Designing a minibinder against a 4-oxalocrotonate tautomerase-like protein

The target was a 4-oxalocrotonate tautomerase-like domain-containing protein. Its site combined an N-terminal strand, available for backbone pairing, with largely hydrophobic surfaces on nearby helices and loops. All structures and binding effects described here were computed, and none was measured.

Target sequence: MPCVEIKIIEGELSKEETRKLITDVTDVFVSYLGENMRSCIWVIVQEIKDGNFGAGGQVCELKDIRAIQAGTTEKAE

Starting binder, 72 residues: SRWRIPRVTLSPDGRLRLDGELSISDSGIVAVRIRALMEVPPDATPEEIARIIRIAEAIAARLARLISDLLN

This is the structural model for those sequences.
Amino acid sequence: MPCVEIKIIEGELSKEETRKLITDVTDVFVSYLGENMRSCIWVIVQEIKDGNFGAGGQVCELKDIRAIQAGTTEKAE
Amino acid sequence: SRWRIPRVTLSPDGRLRLDGELSISDSGIVAVRIRALMEVPPDATPEEIARIIRIAEAIAARLARLISDLLN
């Protein structure tokens, strides 16, 4: 039984985006494993509280992620 | 944004593990981490196991594109 665990920072995705992620990930597995496997595919989205994720000893917050993404030209509003 | 190639490992209990992450910078800051567990039949031949591993790798590549598109 495939079990997918996805960790994101709280607020990284909207509720609608999270629902789409779950559906789309399930569809990818079904496309390779067959439609009869759909009910056996688990997708779990775990939100990490903002401030509770670190890499290399550096806390990475949602604002830091957004700032890096905005470095490719994002709205400043 | 950069998807690291997921590690596909077969444990002695017959489970394949896919561990992948999507980095949003060259510094290795990670926005998303994915872990997937897939079962392999205990009587699977080496050829069947190799096929299942290739499927897992294809799934990982598809997930990388899907998640990258969603975050952009």
């Amino acid at each position: 039984m495939p079990c997918v665990e996805i960790k994101i920072i709280e607020g990284e995705l909207s509720k609608e985006e999270t629902r789409k992620l779950i559906t789309d990930v399930t569809d990818v597995f079904v496309s390779y494993l067959g439609e009869n496997m759909r009910s056996c595919i688990w997708v779990i989205v775990q939100e990490i509280k903002d401030g509770n994720f670190g890499a290399g000893g550096q806390v990475c917050e949602l604002k830091d992620i957004r700032a890096i993404q905005a470095g490719t030209t994002e709205k400043a509003e | 944004s950069r998807w690291r190639i997921p590690r596909v490992t077969l444990s002695p209990d017959g489970r394949l593990r896919l561990d992948g992450e999507l980095s949003i910078s060259d510094s290795g800051i990670v926005a998303v981490r994915i872990r997937a567990l897939m079962e392999v039949p205990p009587d699977a031949t080496p050829e069947e196991i190799a096929r299942i591993i290739r499927i897992a790798e294809a799934i990982a590549a598809r997930l990388a594109r899907l998640i990258s598109d969603l975050l952009n």

The binder's fourth strand paired with target Cys3, Glu5 and Lys7, while its helix lay along the target helix running from Glu17 to Tyr32. Each step mutated the best design so far, called the parent.

With Leu63Ile, the first step, the modelled complex seemed more tightly bound. This binder helix residue kept target Val25 and exchanged Val28 for Phe29, while binder Ile29 picked up target Gln58. Branching nearer the backbone may have fitted this hydrophobic surface better. The variant became the parent.

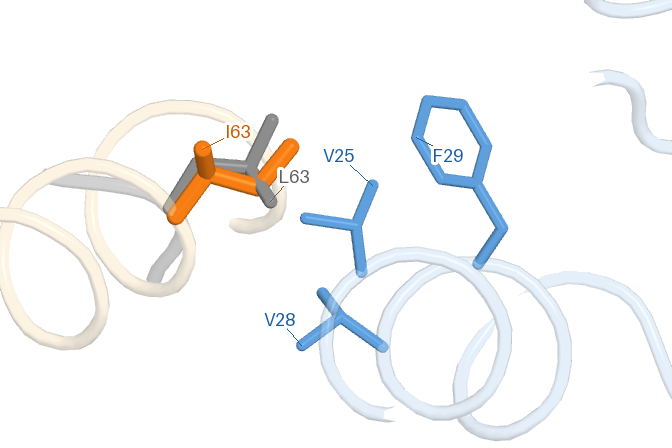
Leu63Ile, with the old side chain gray, the new one orange, and target Val25, Val28 and Phe29 blue. Dashes in these pictures mark polar contacts in a single prediction; the text follows the consensus of the predictions, so the two can differ.

According to the model, Arg33Leu likely diminished binding. On the pairing strand, arginine had made a backbone hydrogen bond to target Lys7 and rested against Phe53. Leucine lost both, and binder Ile24 and Ser25 let go of target Ile68. Since leucine can make the same backbone bond, this suggested a shift in the strand's seating. The parent stayed.

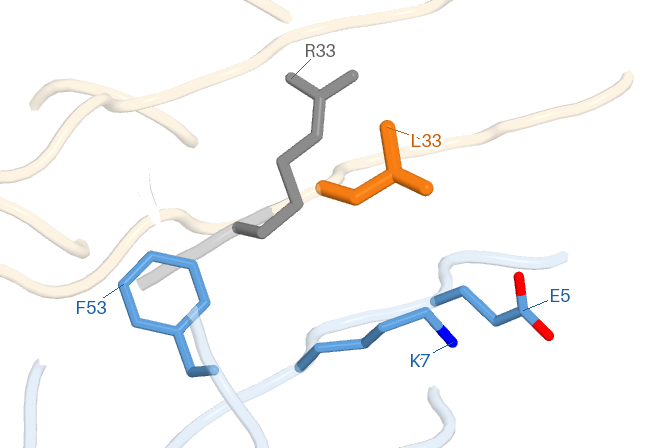
Arg33Leu beside target Glu5, Lys7 and Phe53.

Carrying Ala58Glu, the binder was predicted to attach less firmly. This helix position still lay against target Tyr32 and added a hydrogen bond to it, but contacts with target Gln58 and Ala55 disappeared elsewhere. The new bond perhaps failed to repay the cost of partly burying a charge, and alanine was retained.

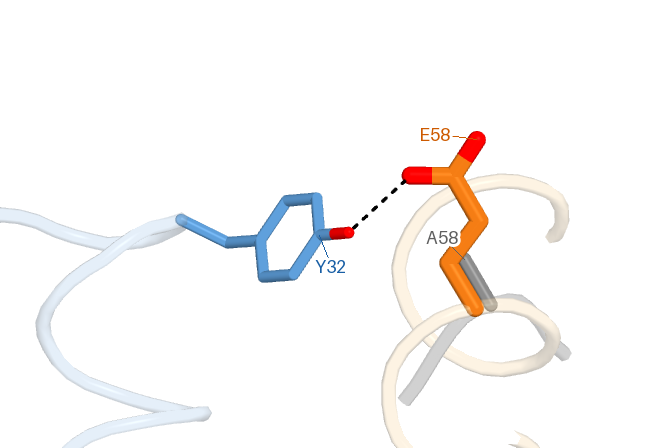
Ala58Glu beside target Tyr32.

Our model estimated that Ala36Leu boosted binding greatly. From the pairing strand, alanine had touched only target Val4, whereas leucine also reached Phe29. Binder Ile63 and Ile67 gained target Val4 and Ile6, respectively, although binder Met38 lost Phe29 and Ile29 lost Gln58. The larger side chain probably filled space between the target's strand and helix, and it was carried forward.

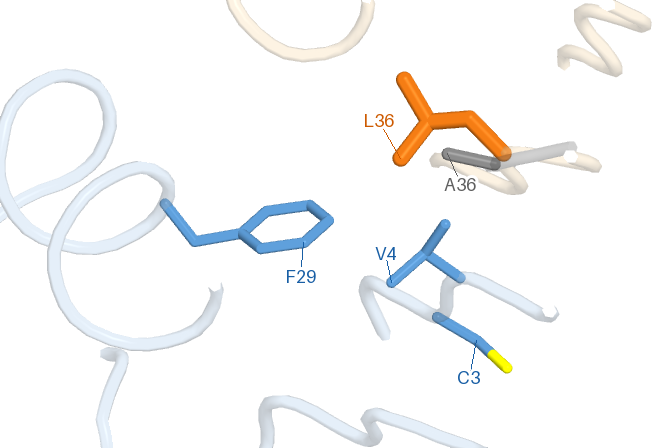
Ala36Leu among target Cys3, Val4 and Phe29.

With Ala31Thr, the predicted complex seemed far more loosely bound. This strand residue kept target Ile65 and gained a hydrogen bond to Glu12, while binder Ile63 lost target Val4. A branched, polar group may have crowded the site, though the contacts hardly explained so large a loss. The mutation was dropped.

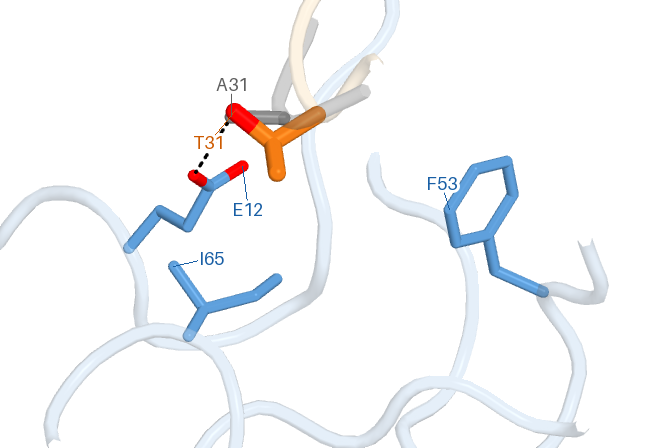
Ala31Thr with target Glu12, Phe53 and Ile65.

The model indicated that Ser25Gly/Arg33Leu likely enhanced binding. Loop position 25 only grazed target Ile68 before and after. This time Leu33 preserved the backbone bond to target Lys7 and lay against both Lys7 and Phe53. Glycine's flexibility may have let the strand settle, but the parent had also acquired Leu36 since Arg33Leu was first tried, so neither mutation could take sole credit. Both were kept.

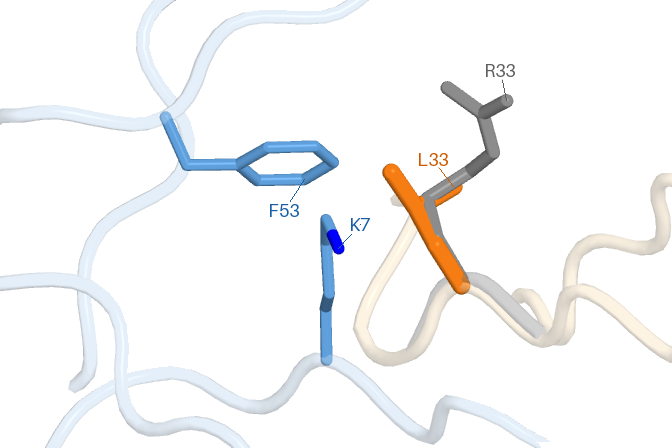
Arg33Leu with target Lys7 and Phe53.

Carrying Arg65Glu, the binder was expected to attach about as firmly. Neither side chain at this helix position touched the target consistently, which probably explained the tolerance of a charge reversal. The parent was unchanged.

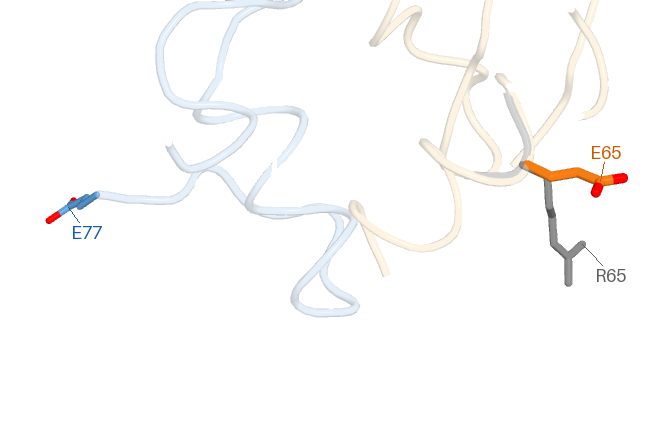
Arg65Glu shown with target Glu77.

Our model estimated that Ile29Trp diminished binding. On the fourth strand, tryptophan kept isoleucine's contacts with target Cys60 and Ile68 and added Gln58 and Val59. Elsewhere, binder Ile24 reached target Gln69 and binder Arg35 formed a salt bridge with target Glu5. These gains left the decline unexplained, though the bulky ring may have introduced strain. Isoleucine stayed.

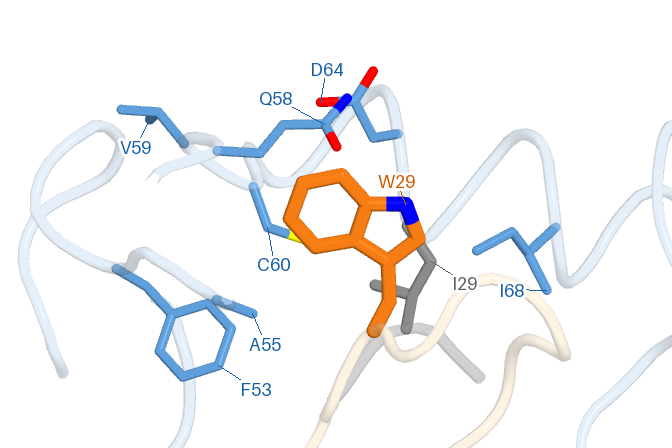
Ile29Trp amid target residues including Gln58, Val59, Cys60 and Ile68.

With Ile55Lys, the computed complex seemed more loosely bound. Lysine still met target Tyr32 from the helix, but binder Ile59 lost target Val28 and binder Ile63 lost target Val4. A flexible, charged side chain presumably supported this hydrophobic seam less well, and it was not kept.

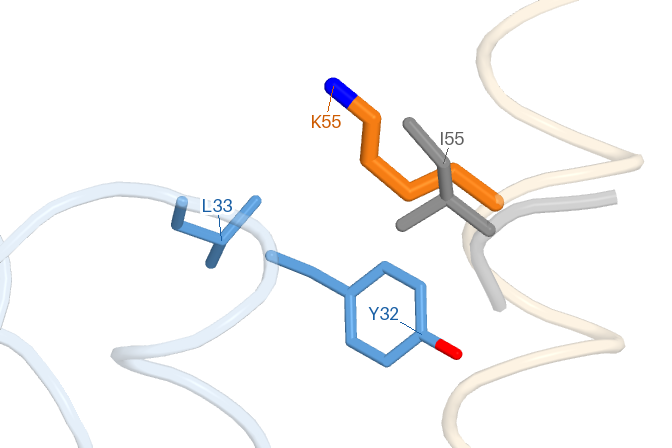
Ile55Lys beside target Tyr32 and Leu33.

By the model's account, Arg62Ile likely had little effect on binding. This helix residue kept target Val28 and added Tyr32. Binder Ile29 gained target Asp64, while binder Leu66 lost target Val25. The changes may have cancelled, and the parent stood.

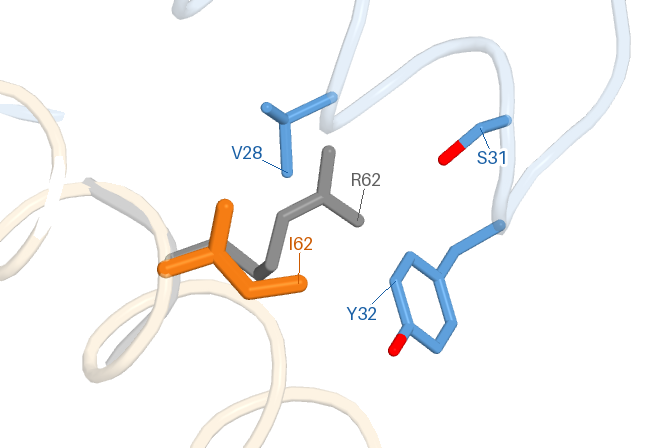
Arg62Ile with target Val28, Ser31 and Tyr32.

Carrying Ile55Leu, the binder was predicted to hold with about equal firmness. Leucine covered target Tyr32 as isoleucine had, although binder Ile59 again lost target Val28. Set beside the lysine result, this suggested that hydrophobicity mattered more here than branching. Isoleucine remained.

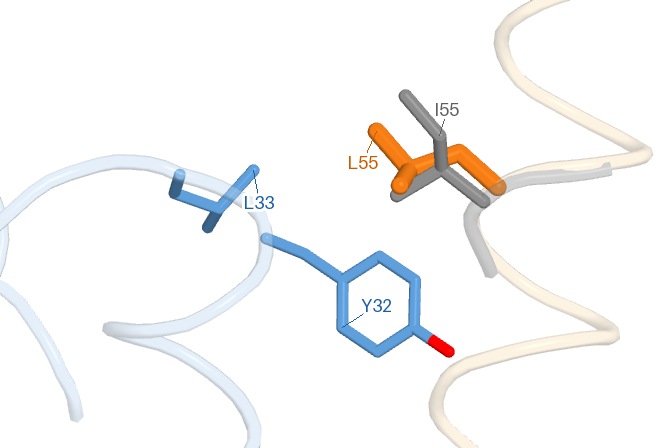
Ile55Leu beside target Tyr32 and Leu33.

Our model estimated that Leu70Met left binding essentially unchanged. Near the helix end, methionine preserved contacts with target Leu13, Glu17 and Leu21 and extended to Lys20. Either nonpolar chain apparently served this patch, and leucine stayed.

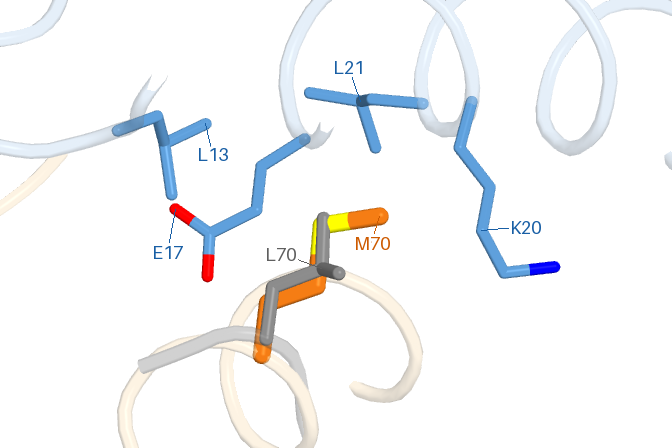
Leu70Met among target Leu13, Glu17, Lys20 and Leu21.

With Arg65Asn/Leu71Ser, the modelled complex seemed much more loosely bound. Position 65 still had no lasting contact. At the helix end, serine lost leucine's packing against target Glu12 and its backbone hydrogen bond to Gln69, and binder Val30 left target Ala55. The earlier tolerance at 65 pointed toward Leu71Ser as the cause, though it was never tested alone. Neither was kept.

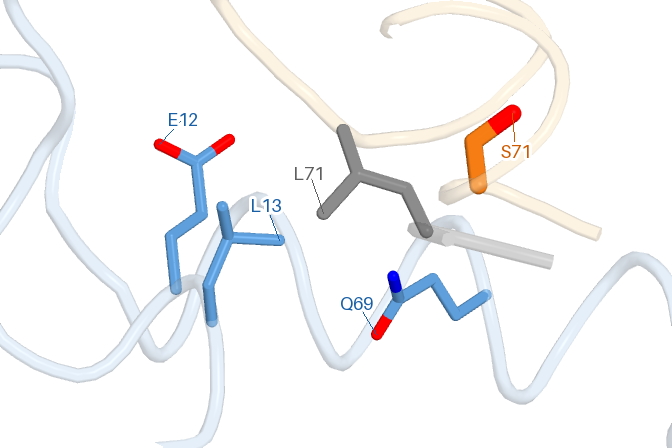
Leu71Ser with target Glu12, Leu13 and Gln69.

From the model's prediction, Glu39Ile likely made no real difference to binding. Glutamate, at the end of the pairing strand, had hydrogen-bonded to the backbone of target Met1, which isoleucine merely brushed. That peripheral bond seemed dispensable, but the parent stayed.

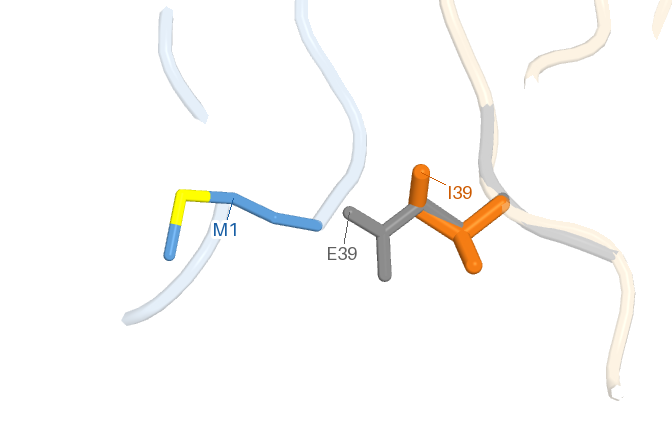
Glu39Ile beside target Met1.

Carrying Val32Glu, the binder was expected to attach far less firmly. Valine had sat against target Ile8, whereas the variant could not be placed reliably, leaving its contacts unknown. Burying a carboxylate against that hydrophobic strand residue was a plausible cause. Valine was retained.

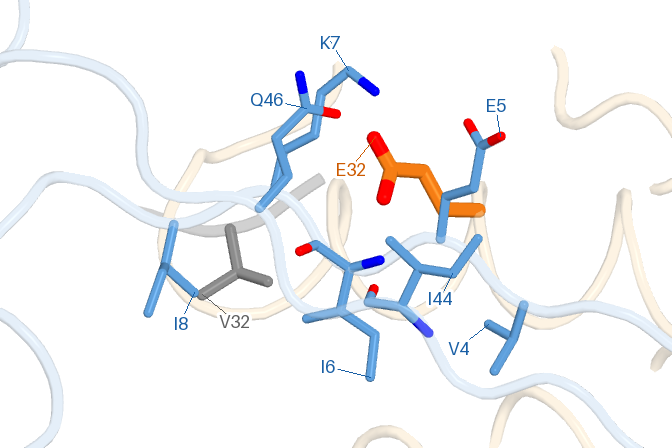
Val32Glu laid onto the parent's pose, with target residues including Ile6, Ile8, Ile44 and Gln46.

Our model estimated that Ala58Leu/Leu70Tyr did not appreciably change binding. On the helix, Leu58 stayed against target Tyr32. Tyr70 exchanged target Leu13 for Lys20 and hydrogen-bonded to Asp24, while binder Ile29 gained target Asp64. Together the larger residues were accommodated without net benefit, and neither was adopted.

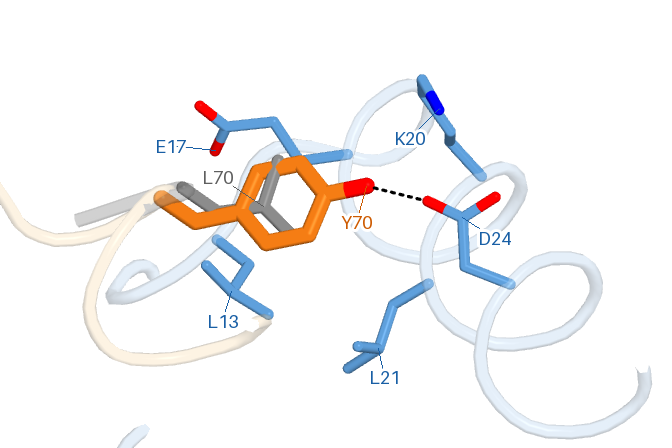
Leu70Tyr among target Leu13, Glu17, Lys20, Leu21 and Asp24.

With Glu39Asp/Ile55Leu, the predicted complex seemed about as tightly bound. The shorter acid still reached the backbone of target Met1, and Leu55 again met target Tyr32 while binder Ile59 lost target Val28. This matched the earlier tolerance at both positions, and the parent stood.

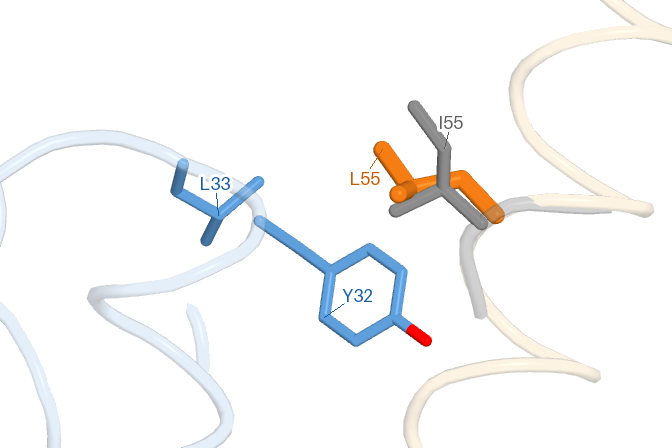
Ile55Leu with target Tyr32 and Leu33.

The model suggested that Ile24Leu likely had no effect on binding. On the third strand, both isomers covered target Ile65 and Ile68, so the exact shape seemed unimportant. Isoleucine was kept.

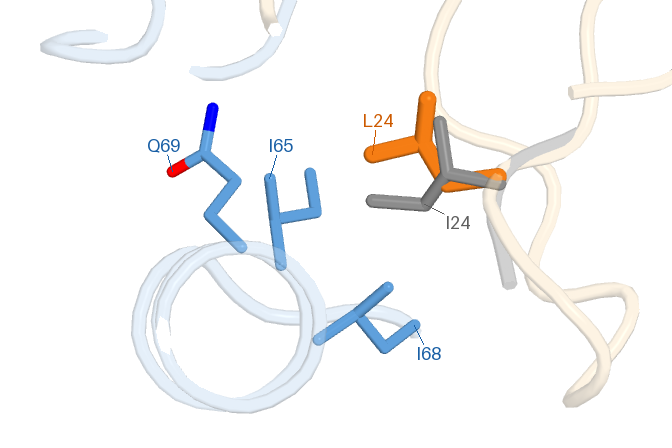
Ile24Leu beside target Ile65, Ile68 and Gln69.

Carrying Ser27Trp, the binder was predicted to attach with similar firmness. The loop serine had only skimmed target Ile68, and tryptophan found no stable partner, so its large surface apparently went unused. It was not adopted.

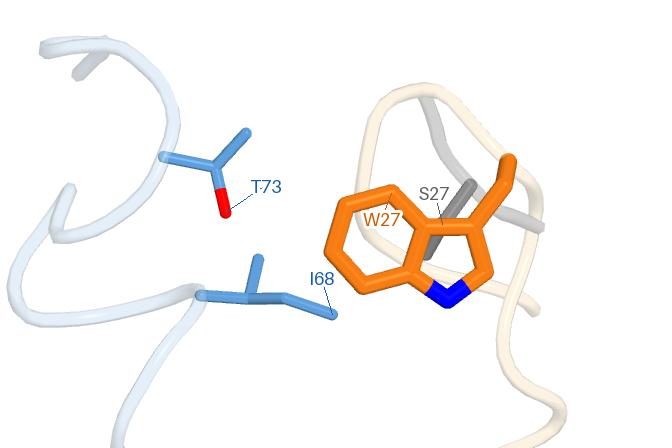
Ser27Trp with target Ile68 and Thr73.

The best design in the series carried Ser25Gly/Arg33Leu/Ala36Leu/Leu63Ile. It was predicted to bind far better than the start, and its interface was modelled with confidence.

Final sequence: SRWRIPRVTLSPDGRLRLDGELSIGDSGIVAVLIRLLMEVPPDATPEEIARIIRIAEAIAARIARLISDLLN

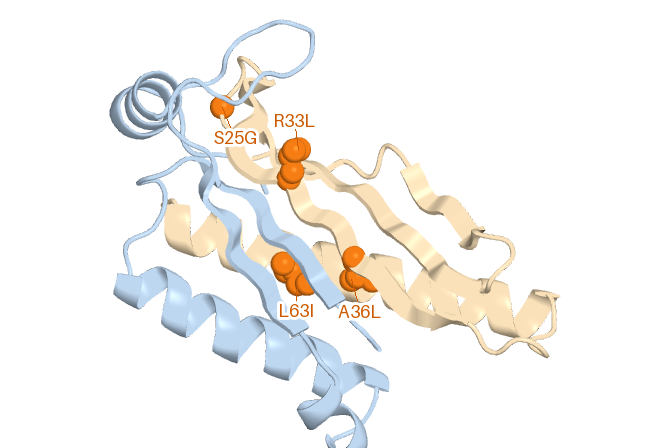
The final complex, with the target pale blue, the binder pale orange, and side chains differing from the start as orange spheres.

Overall, the predictions favored a binder whose residues 33, 35 and 37 paired through their backbones with target Lys7, Glu5 and Cys3, supported by well-fitted nonpolar side chains. The clearest preference was leucine at binder position 36, reaching target Phe29. The same strand favored a small alanine at 31, valine at 32 and isoleucine at 29, while leucine at 33 was favored only in a design that also had Gly25 and Leu36.

On the binder helix, the predictions favored isoleucine at 63, an aliphatic residue at 55 against target Tyr32, and probably leucine at 71, with binder Ile59, Leu66, Ile67 and Leu70 completing the hydrophobic face. Positions 24, 27, 39, 62, 65 and 70 tolerated single substitutions without gain. The changes to avoid were charges at 32, 55 or 58, threonine at 31, tryptophan at 29 and probably serine at 71. Extra hydrogen bonds or a broader footprint were not enough in themselves to improve predicted binding.